Changes to a nanobody against a GIY-YIG nuclease family protein

The target, a GIY-YIG nuclease family protein from Methylothermaceae: MLTDQPGTYVLWLRCAIQGERPIGKLGTLHLQPGYYAYVGSAFGPGGLRARIQHHLRTPKRPHWHIDYLREVTIAQEIWFIHGDRCMEHRWAGRLAQLPEVRIPLAGFGSSDCRCPAHLFHCKSVLQPFPDPGLQRFRT

The starting nanobody: QVQLVESGGGLVQVGGSLRLSCVVSGSILSLDLMGWYRQAPGKRREMVADIFRSGITKYAGSVKGRFTISRDNAKKTSYLQMNNVKPEDTGVYYCRLETLPEYWGQGTQVTVSS

In silico complex, binder last:
């Protein structure tokens, strides 16, 4: 279950539309039907629970890159793992190497990161990583 | 306990108008996709209209140009404005909230009479 402890997550968002979506000052995301995977971590106050709740809540105005995408997508599934070791770059790297996965907009969610991306697109939600302790929250 | 409550259904004459409302009550984090579905007797439940948080809408071909979906995020409410109704619009109208997880209302009857 999600707790206030730190950890790493993948937020899966279903997209049922095709079109263009400005993402703040980053650029234009060319929306494609399918699923977007957003990889992040939560080592601040409130841990995974607070970070995931923040991403799920409806803000009055978008402030973060993910907020723009959340306005046109449906939260589908969340992978998460608790622990003091951040898995964010490992999980983002693993997704980036899969042939069925695309990077739809470079720099999404990664202004201070050397990873190629933290947002990915594919036609279906993937099988969860085999990491021990990984959990799923889905409908 | 999240609940979706439809209102505004009833009898309407062919060519007339009716407005349905759906209020979401309870503790919910997000209103990702609000929508309306309908079911005529002996038929499958079919999509009528969807509206995203952004205000982007999608409509079934059979209602496009006649029905309008809208939402009020502050009131956690969606509306279906039904104009120029036809006999084939008769059925039970259900509101839907698709998020994590999804929710359905109990339905409201719309009957189009000549």
């Amino acid at each position: 279950m999600l707790t206030d402890q730190p950890g790493t997550y993948v937020l899966w968002l279903r997209c049922a539309i095709q079109g263009e979506r400005p993402i703040g000052k980053l650029g234009t995301l060319h929306l494609q039907p399918g699923y977007y995977a957003y990889v992040g971590s939560a080592f601040g106050p409130g841990g995974l629970r607070a970070r995931i709740q923040h991403h799920l809540r409806t803000p009055k105005r978008p402030h973060w890159h993910i907020d723009y995408l959340r306005e046109v997508t449906i939260a589908q599934e969340i992978w998460f793992i608790h622990g003091d070791r951040c898995m964010e770059h490992r999980w983002a790297g693993r997704l980036a190497q899969l042939p069925e996965v695309r990077i739809p907009l470079a720099g999404f969610g990664s202004s201070d990161c050397r990873c190629p991306a933290h947002l990915f697109h594919c036609k279906s939600v993937l099988q969860p990583f085999p990491d021990p302790g990984l959990q799923r929250f889905r409908t | 306990q999240v609940q979706l409550v439809e209102s505004g259904g009833g009898l309407v004459q062919v060519g007339g108008s009716l407005r349905l409302s759906c209020v979401v009550s309870g503790s919910i984090l997000s209103l990702d996709l609000m929508g309306w579905y309908r079911q005529a007797p002996g038929k499958r439940r079919e999509m009528v209209a969807d509206i995203f948080r952004s205000g982007i809408t999608k409509y079934a071909g059979s209602v496009k140009g006649r029905f309008t979906i809208s939402r009020d995020n502050a009131k956690k409410t969606s509306y279906l404005q039904m104009n120029n109704v036809k006999p084939e619009d008769t059925g039970v109208y259900y509101c839907r909230l698709e998020t994590l997880p999804e929710y359905w209302g109990q339905g409201t009857q719309v009957t189009v009479s000549s």

The site lay where the target's strand residues I74 to I78 met helical residues, including L56 and R70 to V72. Target I74 was central, touched by binder D32 and L33 from CDR1, F52 from CDR2 and E98 from CDR3. Around it, binder D32 and E98 formed salt bridges with target R70 and R14, respectively, while CDR3 reached toward the target's last residue, T139. All structures and effects on binding described here were predicted by computation, not measured. Numbering is sequential along each chain and follows no antibody scheme. Each candidate was made from, and compared with, the working design, meaning the best one so far.

1. The first candidate combined K58->F in CDR2 with P101->Q in CDR3. Binder K58 had hydrogen-bonded to the backbone of target A16, and P101 had rested against target T139. Predicted binding was sharply reduced, and neither change was kept. The phenylalanine traded the hydrogen bond for contact with target I17, while the glutamine touched and hydrogen-bonded to T139. Elsewhere, binder L29 lost its backbone bond with target T58, and binder L100 lost touch with T139. These losses may have outweighed the gains, but neither change could be blamed individually.

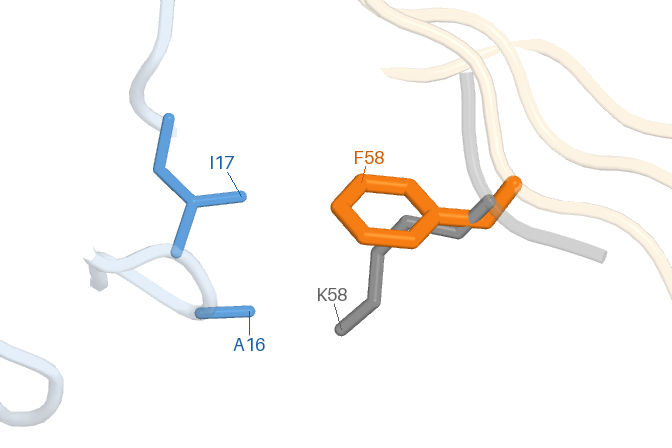
Binder K58->F beside target A16 and I17, with the old side chain in gray, the new one in orange and target residues in blue. In every panel, a dashed line is a polar contact in that particular model; only those that persist from model to model count as bonds in the text.

2. Next came M34->L in CDR1 with P101->G. Binder M34 had made no lasting contact with the target, whereas P101 lay against target T139. The modelled interaction got stronger, and this became the working design. L34 also stayed off the target, and G101 only grazed target Q76, R138 and T139. Neighboring binder L100, however, gained backbone-to-backbone hydrogen bonds with target A75 and T139, although CDR1 gave up some hydrogen bonding. Glycine's flexibility may have let CDR3 settle against the target, but this candidate alone could not separate the two changes.

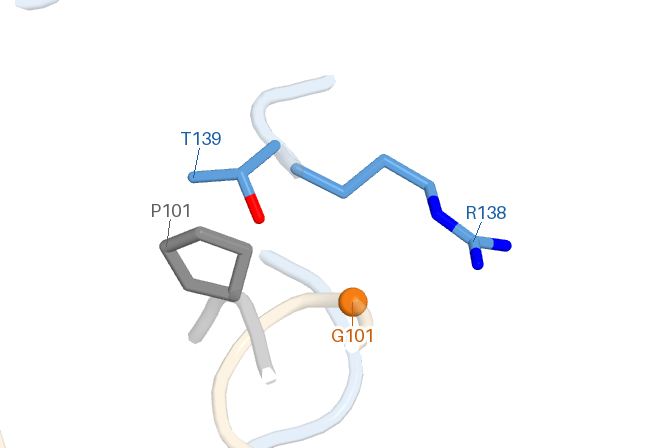
Binder P101->G with target R138 and T139.

3. E98->W replaced the CDR3 glutamate that paired with target R14 and leaned on target I74. The change was expected to hurt and was dropped. Tryptophan still reached I74 and made a hydrogen bond to the backbone of target A75, but a neutral ring cannot form a salt bridge. The new bond apparently did not repay the lost charge pair.

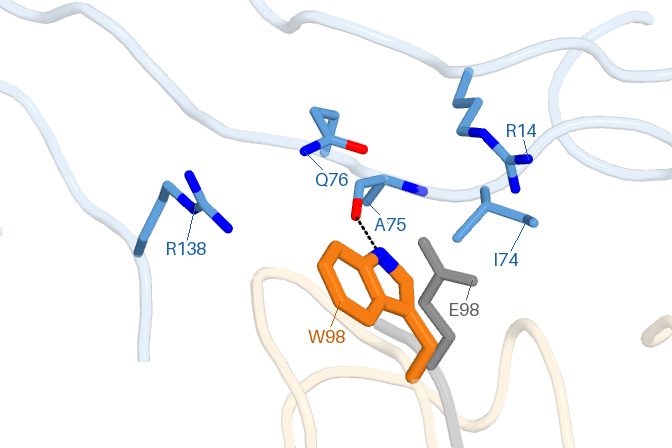
Binder E98->W among target R14, I74, A75, Q76 and R138.

4. E98->I put a branched hydrocarbon in place of the same glutamate, beside target R14 and I74. This candidate was expected to be a much weaker binder, so E98 stayed. Isoleucine retained only the I74 contact, and binder F52 came away from target I17. Since both replacements touched I74 and both fell short, the charge at position 98 was probably what mattered.

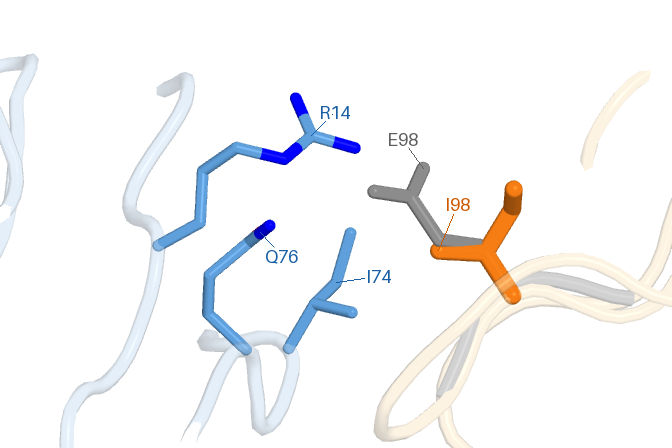
Binder E98->I near target R14, I74 and Q76.

5. G101->P restored the original proline, with L34 still present, where glycine had only brushed target Q76, R138 and T139. The change was predicted to destabilize the complex, and glycine was retained. Proline regained its contact with T139, and binder L29 recovered its backbone bond with target T58, but binder L100 lost its backbone pairing with target A75 and T139. This isolated a benefit of glycine, which likely arose from how it let its neighbor sit.

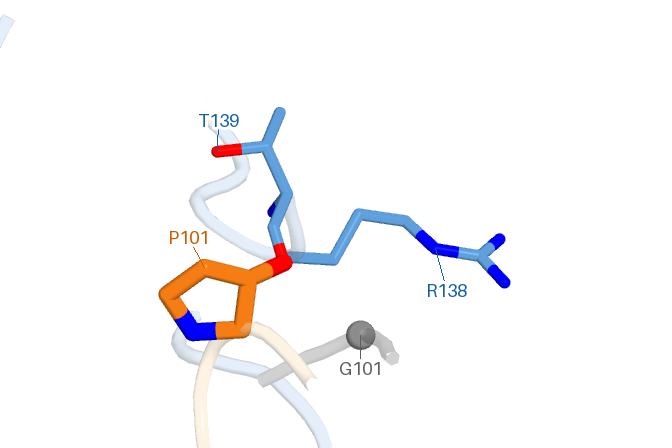
Binder G101->P beside target R138 and T139.

6. L100->Q altered the CDR3 leucine that lay across target A75, Q76, E77, I78 and F137 while its backbone bonded to A75 and T139. The modelled interaction got weaker, and leucine stayed. Glutamine preserved the backbone bond to A75, but its packing was limited to A75 and T139, and binder Y103 lost a hydrogen bond to T139. A polar amide was presumably a poor match for the greasy surface of I78 and F137.

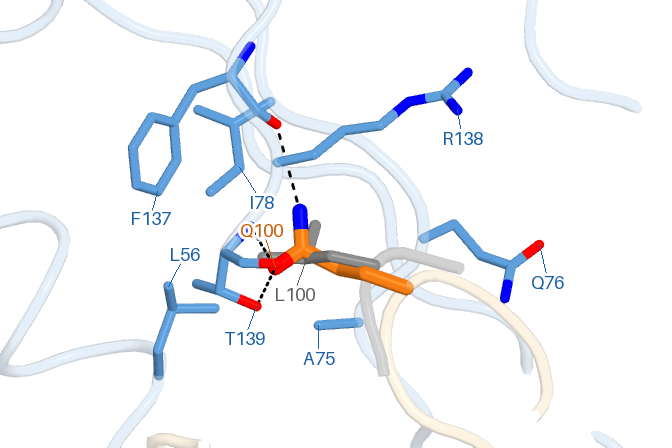
Binder L100->Q with target residues including A75, Q76, I78, F137 and T139.

7. F52->D placed an aspartate in CDR2, where the ring had covered target I17, V72 and I74. Predicted binding was greatly reduced, and the change was discarded. The nanobody could no longer be placed reliably, so there were no new contacts to interpret. A plausible cause was the cost of stripping water from a carboxylate against a hydrophobic patch.

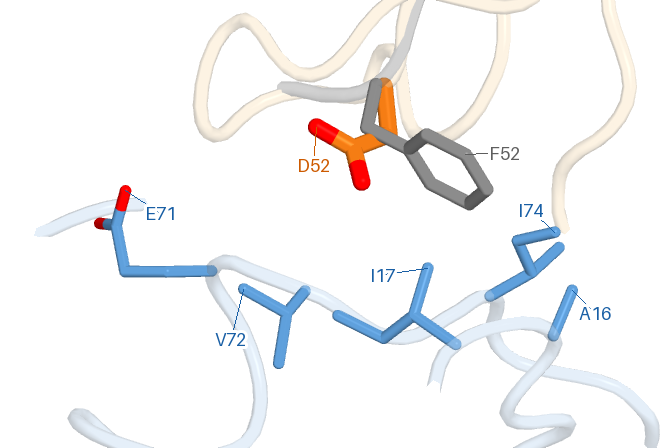
Binder F52->D, laid onto the earlier design's pose, near target I17, V72 and I74.

8. This candidate joined L29->Y in CDR1 to G101->A. In the working design, L29 touched target L56 and F137, and G101 skimmed target Q76, R138 and T139. Predicted binding was essentially unchanged, and the working design stood. Tyrosine held the leucine's contacts and added target Q53 and T139. Alanine made no persistent contact, and binder L100 lost its backbone bonds to T139. A gain in CDR1 may have offset a loss in CDR3, or both may have mattered little.

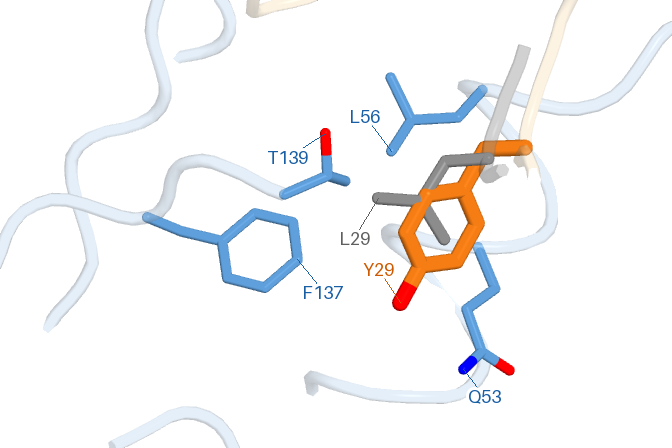
Binder L29->Y among target Q53, L56, F137 and T139.

9. D32->Y was tried together with L100->M. Binder D32 had formed the salt bridge with target R70, touched I74 and hydrogen-bonded to the A75 backbone, while binder L100 had covered target A75 to I78 and F137. The pair was expected to hurt badly and was not carried forward. No dependable binding geometry emerged. Removing the aspartate's polar anchoring was a likely cause, though methionine could have contributed.

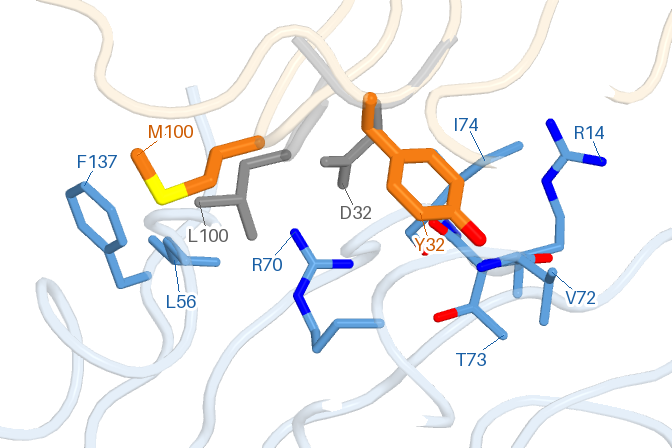
Binder D32->Y and L100->M, laid onto the earlier design's pose, with target residues including L56, R70, I74 and F137.

10. F52->L exchanged the ring over target I17, V72 and I74 for a smaller aliphatic side chain. The modelled interaction got much stronger, and L52 joined L34 and G101 in the working design. Leucine kept V72 and I74, while binder I56 took up the contact with target I17. Binder K58 lost its bond to target A16, and binder R53 stopped pressing against the like-charged target R70, though it remained close. Leucine may have fitted the patch more comfortably and eased that repulsion, but the contacts alone did not explain so large a gain.

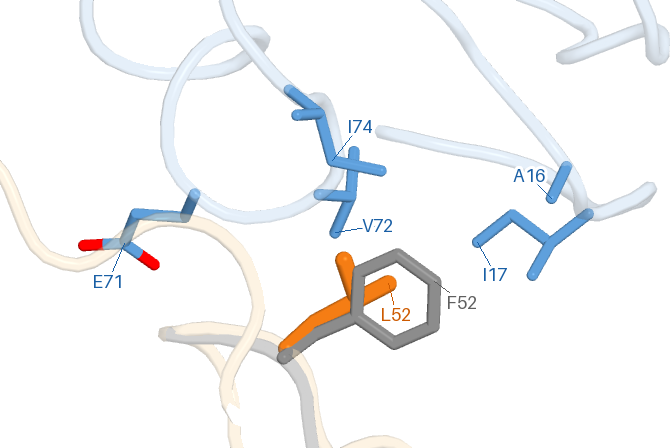
Binder F52->L with target A16, I17, E71, V72 and I74.

11. T99->Q and L100->Y changed adjacent CDR3 residues. T99 had made only glancing contact with target I74, A75 and T139, whereas L100 sat on the target's A75 to I78 stretch and F137. The candidate was expected to be a weaker binder and was set aside. Q99 remained as peripheral as threonine. Y100 covered the strand and reached target L56 and T139, but lost F137 and the backbone-to-backbone bond with T139. Binder L29 and I56 also came off target L56 and I17, respectively. The larger ring may have crowded its surroundings, although its effect was not isolated.

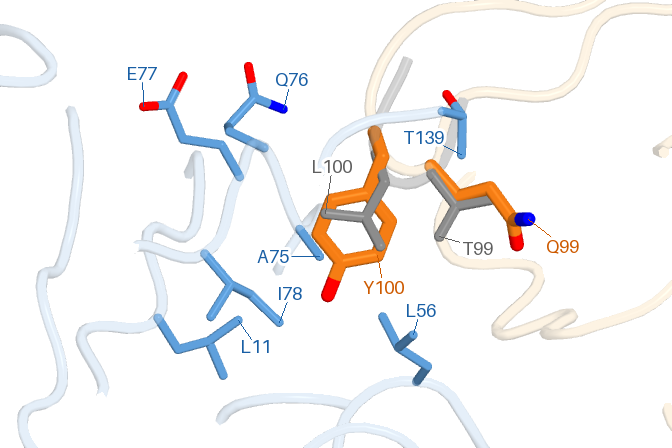
Binder T99->Q and L100->Y with target L11, L56, A75 to I78 and T139.

12. D32->A was paired with G101->Y. The aspartate had engaged target R70, I74 and A75, and the glycine had scarcely reached target Q76 and T139. Together the changes were predicted to destabilize the complex severely, and both were dropped. The binding arrangement was too uncertain to read. Alanine could not supply the salt bridge, and tyrosine may have restricted CDR3, so either could have been responsible.

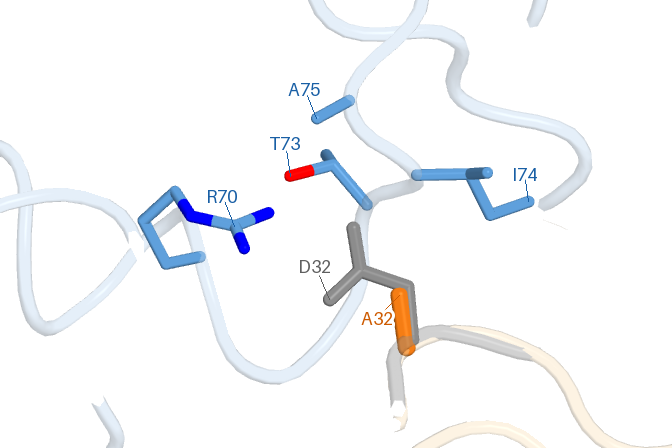
Binder D32->A, laid onto the earlier design's pose, beside target R70, T73, I74 and A75.

13. Y103->W enlarged the aromatic residue at the end of CDR3, which had touched and hydrogen-bonded to target T139. The modelled interaction was about as strong as before, so tyrosine remained. Tryptophan kept the contact without the hydrogen bond, and binder S30 slipped off target L56. The bond from position 103 therefore seemed to contribute little.

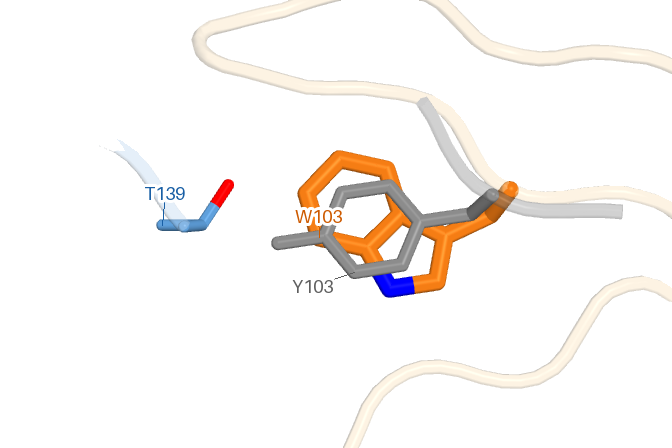
Binder Y103->W next to target T139.

14. S30->A in CDR1 came with Y103->N. The serine had rested on target L56, and the tyrosine had contacted and bonded to target T139. Predicted binding stayed about level, and neither change was adopted. Alanine still met L56, asparagine had no consistent partner, and binder L29 shifted from target L56 to F137. Unless opposing effects cancelled, neither the serine hydroxyl nor the aromatic ring was essential.

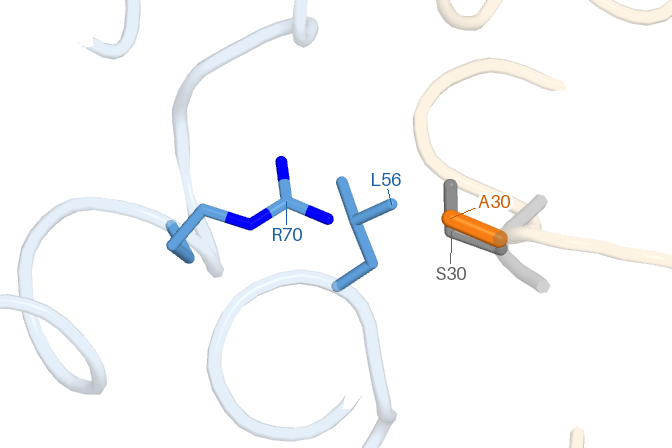
Binder S30->A near target L56 and R70.

15. D32->W, made alone, replaced the aspartate that linked CDR1 to target R70, I74 and the A75 backbone. This was expected to be a far weaker binder, and D32 was kept. The prediction gave no trustworthy placement on the target. Here the damage could be assigned to position 32 itself, probably through loss of the charge pair and hydrogen bond, with the bulky indole perhaps adding a clash.

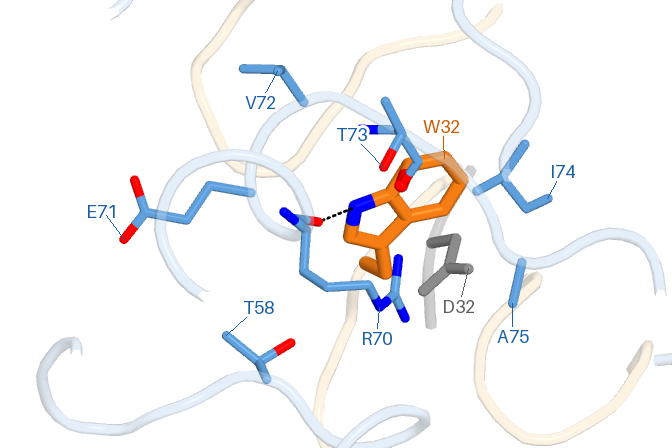
Binder D32->W with target T58 and R70 to A75.

16. D32->W was then combined with S54->V in CDR2. D32 had held target R70, I74 and A75, while S54 had lain against target E71 and hydrogen-bonded to its backbone. Predicted binding was again heavily reduced, leaving the working design as it was. With no reliable complex to inspect, valine's own effect was unknown. It did not rescue the tryptophan, which was probably enough to account for the result.

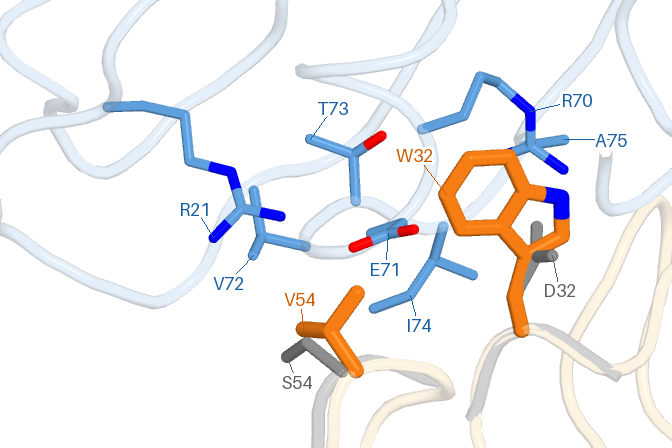
Binder D32->W and S54->V, laid onto the earlier design's pose, with target R21 and R70 to A75.

17. L29->S accompanied L52->F, a return to the original ring. Binder L29 had touched target L56, and L52 had covered target V72 and I74. The modelled interaction got far weaker, and both leucines were retained. Serine still reached L56. Phenylalanine reclaimed target I17 as binder I56 lost it, and binder K58 bonded to target A16 again. This reversal of candidate 10 pointed to position 52 as the likely main cause, although the smaller, polar S29 may have added to the loss.

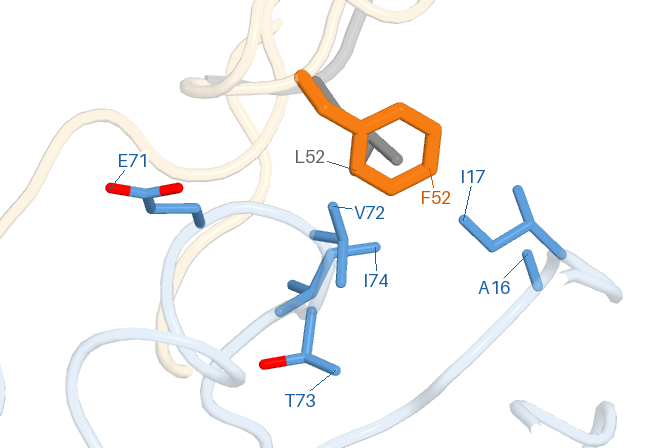
Binder L52->F with target A16, I17 and E71 to I74.

The best design overall was candidate 10, carrying M34->L, F52->L and P101->G. It was expected to be a much stronger binder than the starting nanobody, and its interface was predicted with confidence.

Its sequence: QVQLVESGGGLVQVGGSLRLSCVVSGSILSLDLLGWYRQAPGKRREMVADILRSGITKYAGSVKGRFTISRDNAKKTSYLQMNNVKPEDTGVYYCRLETLGEYWGQGTQVTVSS

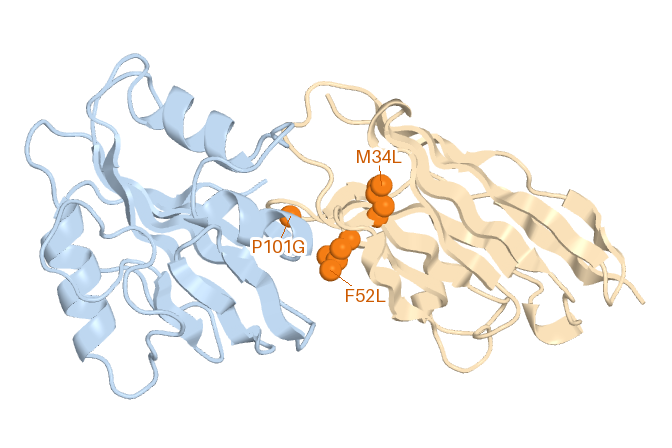
The whole final complex, with the target in pale blue, the binder in pale orange and the side chains that differ from the start as orange spheres.

Against this target, the predictions favored a hydrophobic center on target V72 and I74, flanked by acidic binder residues: D32 facing target R70 and E98 facing target R14. Every candidate that replaced either acid had reduced predicted binding. At binder position 52, leucine was much preferred to phenylalanine, and aspartate was strongly disfavored. In the best design, binder L33 also covered target I74, binder I56 met target I17, and binder R53 and S54 supplied hydrogen bonds to target T58 and E71, respectively.

In CDR3, the predictions favored leucine at 100, lying across the target strand and F137 with its backbone bonded to target A75 and T139, and glycine over proline beside it at 101. Binder positions 30 and 103 appeared tolerant, and no separate benefit was shown for L34. They argued against removing the acidic anchors, putting polar side chains at 52 or 100, or assuming that a large aromatic ring would outdo a well-fitted leucine.